Side-chain swaps in a minibinder against a RelE/StbE family toxin

The target is a RelE/StbE family addiction module toxin from Enterobacterales.

Target sequence: MKENKRSKLPRRVEYTRTFAKAWERYNRAGRRNMNNMTEVMKLLFIGSALPAEFLDHYLLGGDWDNAKECHIGGDFLLIYRVDEKQNLLTFINLGTHSELFE

Starting binder sequence: DEELIALLDDDDDEDENGSVEEYEYEFLKLIIMGQASSLYNSAKAGIDDEEEAKEKAFKALVKVVAKYVKEYGLSDSQVKTLLKKGKKVIN

Folding the sequences together gives this model.
Amino acid sequence: MKENKRSKLPRRVEYTRTFAKAWERYNRAGRRNMNNMTEVMKLLFIGSALPAEFLDHYLLGGDWDNAKECHIGGDFLLIYRVDEKQNLLTFINLGTHSELFE
Amino acid sequence: DEELIALLDDDDDEDENGSVEEYEYEFLKLIIMGQASSLYNSAKAGIDDEEEAKEKAFKALVKVVAKYVKEYGLSDSQVKTLLKKGKKVIN
């Protein structure tokens, strides 16, 4: 069992000011499944593949510059970017589809 | 968990942003910020006295940090910084 539990290096993490504000706001409100959000963030941090139900995929469009979106639950999304060369995970934003794209 | 709280009373002043070299540490700072907000909101909903609500929220935050010490093997300096960050968010 003990082979390769710590073989992957966790990613370097940064986040935008917009993400930090939304992160604190949603945690304080308590109306969304922030446990799922946190678990997804942990998986991304350690570099594990996300379960298929999170519908992880690249966002299309020039403004997103290789950013990805995943579905935390219902109309609640996490926007992030990974730079594999730098092993860098950037949390860009979170929120509803309307908040993020409209 | 009183051992972790005692770190805050230590006169050994460390820069909150001193040597930020560990990837796990940056992630945990983000997590602590969110957890502190959630814990304070929950405590305030049930307690009229604002200082009592803040104290309850902080005690709960200490338990969260204790779990991360065991999971990630945090140093005393890292624990002190995380608790300071969370206390700042609560206050």

All structures and all differences in binding described here come from prediction, not from experiment.

(1) Swapping L to K at position 30 and S to E at position 37, both in binder helix 2, is expected to give a weaker binder. In the parent sequence, L30 lies against target Y15, F19, W23, M41 and F91, and S37 meets target R28. The variant cannot be placed reliably on the target. Burying a charge among hydrophobic residues is a plausible cause, although the two swaps are not separated. Neither is kept.

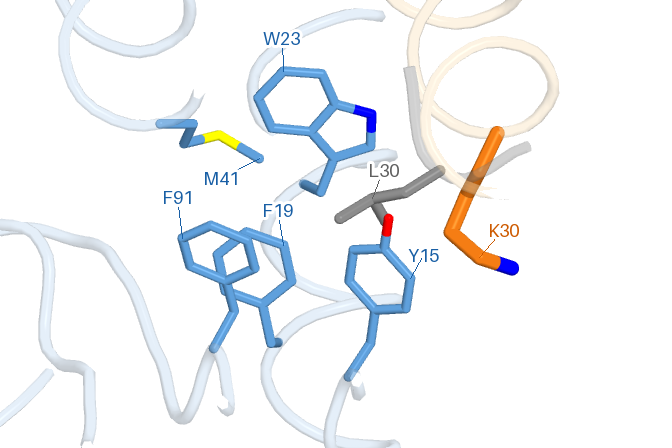
L to K at position 30, with the old side chain gray, the new one orange and target Y15, F19, W23, M41 and F91 blue. These views use one predicted model apiece and draw its polar contacts as dashes; the discussion ignores those that don't recur across predictions.

(2) With K to E at position 70, in helix 3, predicted binding is about the same. Neither side chain makes lasting contact with the target. Binder Y40 loses its contact with target R28 at no apparent cost, and the parent sequence stands.

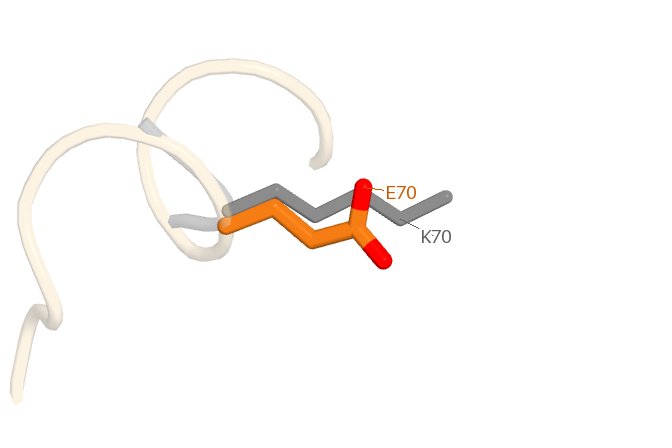
K to E at position 70, with the old binder laid onto the new pose and no target residue near enough to draw.

(3) The variant with Y to L at position 23, in helix 2, is expected to be a comparable binder. Tyrosine spans target P10, R11 and R12, whereas leucine reaches only R12, and binder I31 gains a contact with target T38. The aromatic ring seems dispensable, but the swap is not adopted.

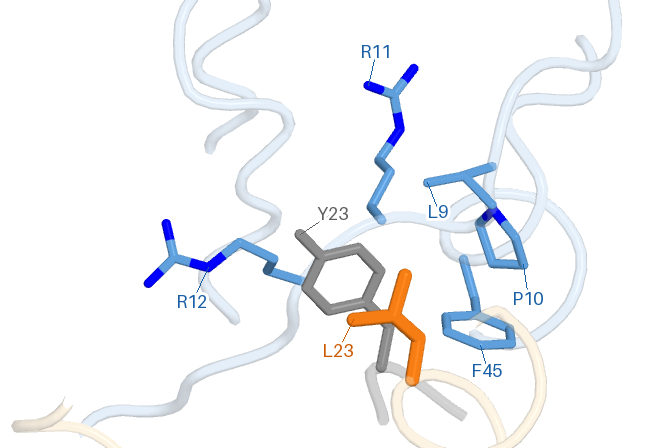
Y to L at position 23, beside target P10, R11, R12 and F45.

(4) A much weaker binder is expected from L to Y at position 30 together with G to D at position 34. In the parent sequence, L30 fills the target's hydrophobic patch and G34, one helical turn along, grazes target W23 and N27. No dependable complex emerges for the variant. Either the larger ring or the added carboxylate could crowd this face, and both are discarded.

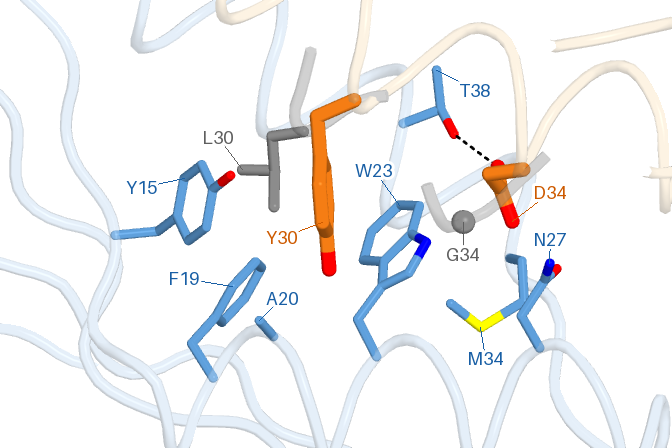
L to Y at position 30 and G to D at position 34, among target Y15, F19, W23, N27, M34 and T38.

(5) Changing F to V at position 27, in helix 2, is expected to make a weaker binder. Phenylalanine nests among target V13, M41, K42, F45 and F91, and with valine the binder's placement becomes uncertain. A short, branched side chain probably cannot fill this pocket. F27 stays.

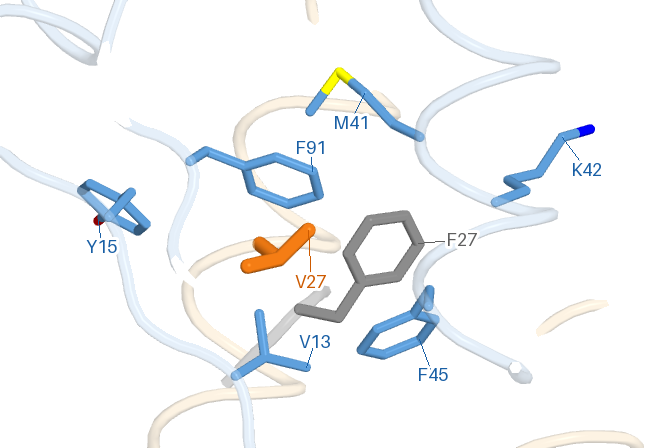
F to V at position 27, with target V13, M41, K42, F45 and F91.

(6) The variant with S to G at position 38, in helix 2, is expected to be a stronger binder. Serine rests on target N27, while glycine only brushes target N35, and the binder shifts. Binder S37, Y40 and N41 stop packing against target R28, and binder I31 settles onto target T38, M41 and K42. Removing the side chain may let the helix seat its hydrophobic face better. This variant becomes the parent sequence.

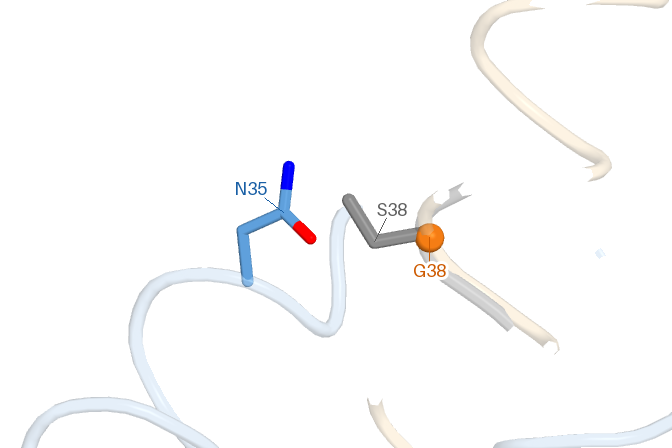
S to G at position 38, near target N35, with the old binder laid onto the new pose.

(7) Combining N to M at position 41 with K to E at position 70 is expected to yield a stronger binder. On helix 2, asparagine only skims target G30 and R32, but methionine lies along the target loop from G30 to N33. Binder Q35 and S37 gain contacts with target T38 and M34, respectively, while a salt bridge from binder K88 to target E24 is lost. Position 70 still has no stable contact and its swap alone is neutral in variant 2, so position 41 is the likelier source of the gain. Both swaps enter the parent sequence.

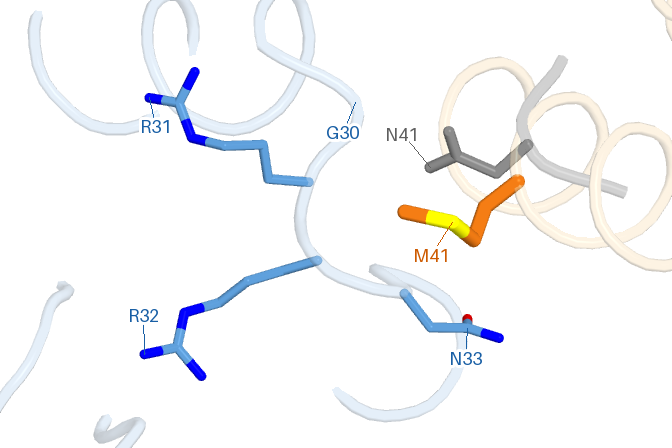
N to M at position 41, alongside target G30, R31, R32 and N33.

(8) A stronger binder is expected from M to Q at position 33, in helix 2. Methionine makes only glancing contact with target W23 and N27, whereas glutamine packs against W23, and binder Y23 now reaches target F45. A polar side chain may suit this rim of the hydrophobic patch better. The swap is carried forward.

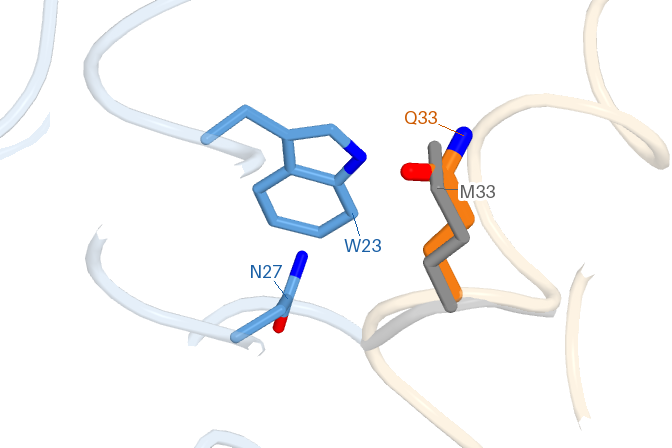
M to Q at position 33, next to target W23 and N27.

(9) Swapping L to A at position 8, in helix 1, leaves expected binding essentially unchanged. Neither residue engages the target consistently, and losing the contact between binder Y23 and target F45 appears to matter little. The parent sequence keeps L8.

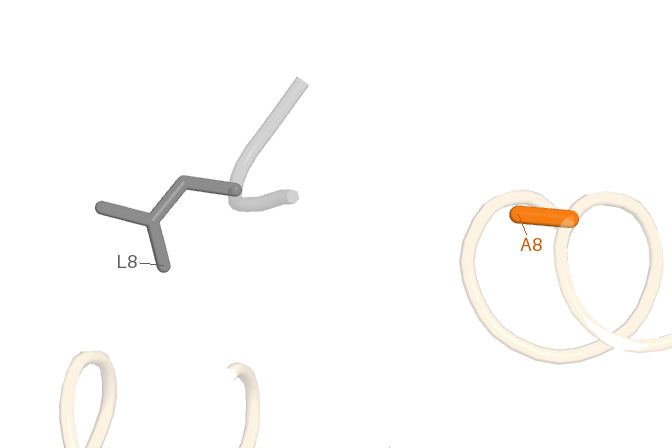
L to A at position 8, with the old binder laid onto the new pose and no target residue within drawing range.

(10) With G to A at position 34, the variant is expected to be a much weaker binder. Glycine lightly touches target W23, N27, M34 and T38. Alanine presses on W23 and the binder moves, so that its F27 loses target V13 and F91 and its E24 loses target F45. The salt bridge from binder K88 to target E24 returns but does not compensate. A single methyl group seems enough to lever the helix out of position, and the swap is rejected.

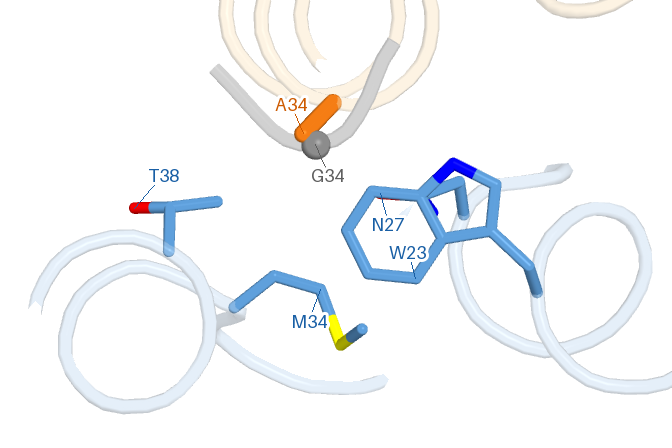
G to A at position 34, facing target W23, N27, M34 and T38.

(11) Changing G to Y at position 34 is expected to produce a far weaker binder. The close approach of glycine to target W23, N27, M34 and T38 gives way to a complex with no well-defined arrangement. As with alanine, the likely problem is a lack of room for a side chain. G34 is retained.

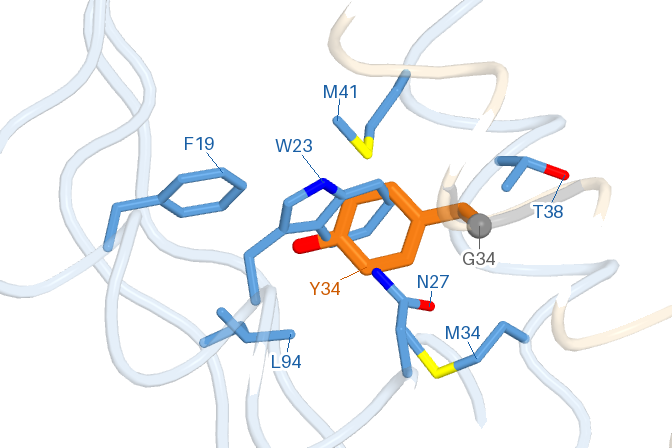
G to Y at position 34, with the variant laid onto the earlier pose near target W23, N27, M34 and T38.

(12) The variant with M to S at position 41 is expected to bind about as well as the parent sequence. Serine gives up most of methionine's packing along the target loop, but keeps N33 and forms a hydrogen bond to the backbone of G30. The loop apparently accepts either kind of contact. Methionine remains in the parent sequence.

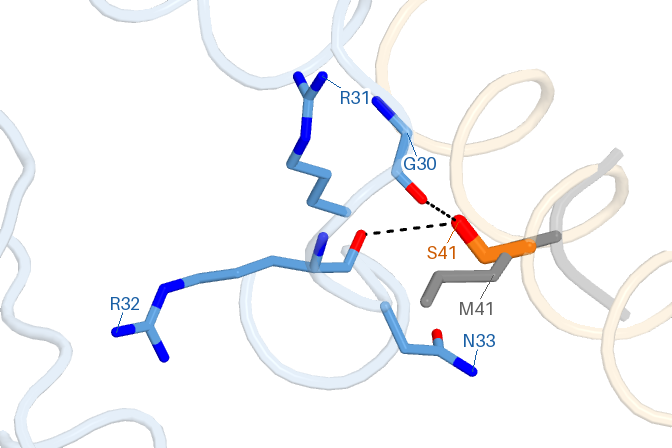
M to S at position 41, alongside target G30, R31, R32 and N33.

(13) Swapping F to L at position 27 is expected to give a much weaker binder. Leucine keeps target K42 and F45 but misses V13, M41 and F91. The losses spread, as binder L30 stops packing against target F19 and W23 and binder Y23 leaves target P10. Hydrophobicity alone seems insufficient without the ring's reach and shape, so the swap is dropped.

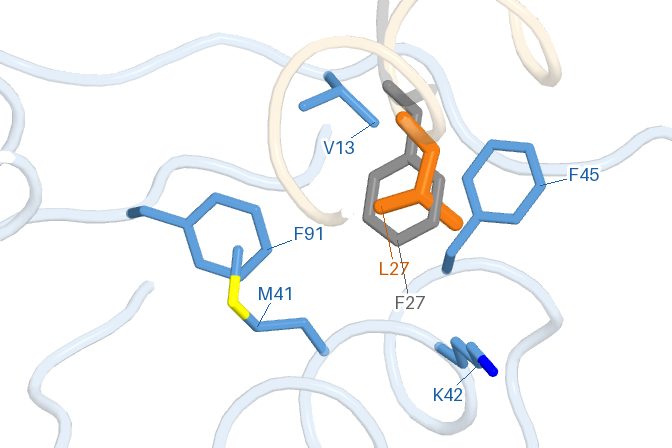
F to L at position 27, with target V13, M41, K42, F45 and F91.

(14) Pairing E to G at position 24 with Q to E at position 33, both in helix 2, brings no clear change in predicted binding. Glycine retains little of the contact that binder E24 makes with target F45, and binder Y23 also loses F45. At position 33, glutamate forms a hydrogen bond to target W23 in place of glutamine's packing. The swaps may each be neutral or may offset one another, and neither is kept.

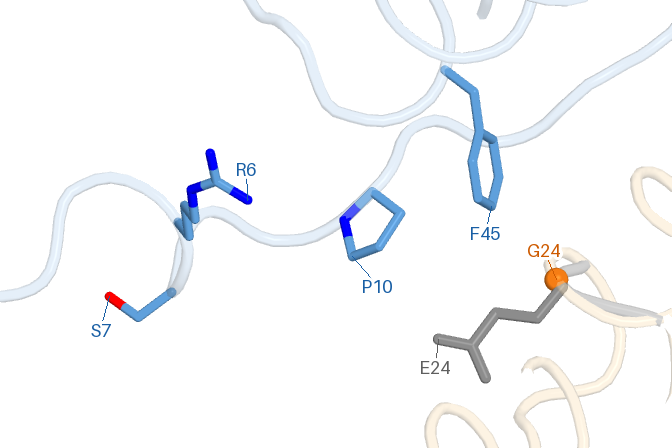
E to G at position 24, near target R6, S7, P10 and F45.

(15) With R replacing F at position 27, a far weaker binder is expected. Phenylalanine's packing against target V13, M41, K42, F45 and F91 is replaced by no trustworthy binding mode. Arginine is long, but its charge is probably ill suited to a largely nonpolar pocket bordered by a lysine. The parent sequence is unchanged.

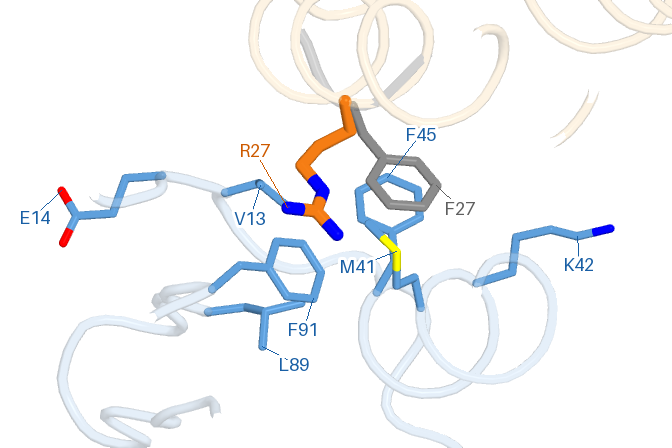
F to R at position 27, with the variant laid onto the earlier pose among target V13, M41, K42, F45 and F91.

(16) The variant with E to L at position 24 is expected to be a similar binder. Leucine rests on target F45 as glutamate does, although the pose changes. Binder I31 trades target K42 for W23, and binder S37 gains packing and a hydrogen bond with target R28, while binder Y23 and Q35 lose target F45 and T38, respectively. These changes appear to balance, and the swap is not adopted.

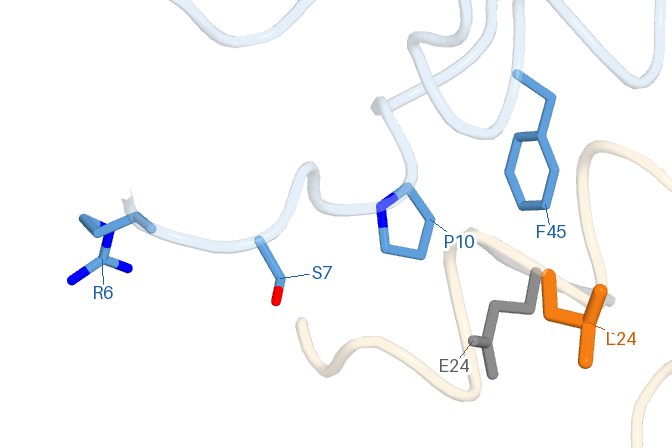
E to L at position 24, near target R6, S7, P10 and F45.

The best design is variant 8, which carries M to Q at position 33, S to G at position 38, N to M at position 41 and K to E at position 70. It is expected to be a much stronger binder than the starting design, and its interface is modelled with moderate confidence.

Final binder sequence: DEELIALLDDDDDEDENGSVEEYEYEFLKLIIQGQASGLYMSAKAGIDDEEEAKEKAFKALVKVVAKYVEEYGLSDSQVKTLLKKGKKVIN

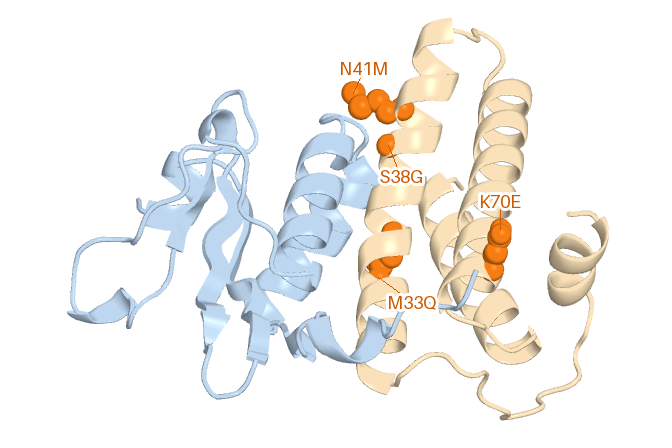
The final complex, with the target pale blue, the binder pale orange and side chains that differ from the start as orange spheres.

Against this target, the predictions favor a helix anchored by hydrophobic side chains. Binder F27 fills the pocket lined by target V13, M41, K42, F45 and F91, where valine, leucine and arginine all fare worse. Binder L30 covers target Y15, F19 and W23, with binder I31 packing alongside. Lysine and tyrosine at position 30 look unfavorable, although each is tested only with a second swap. Glycine is preferred at position 34, where even alanine is costly, and it outperforms serine at position 38.

Around this core, the predictions favor a polar residue such as glutamine at position 33, beside target W23, and either methionine or serine at position 41, against the target loop from G30 to N33. Positions 23 and 24 tolerate the swaps tried, as do positions 8 and 70 outside the interface. The main things to avoid are charge in the hydrophobic anchors, a smaller side chain at position 27 and added bulk at position 34.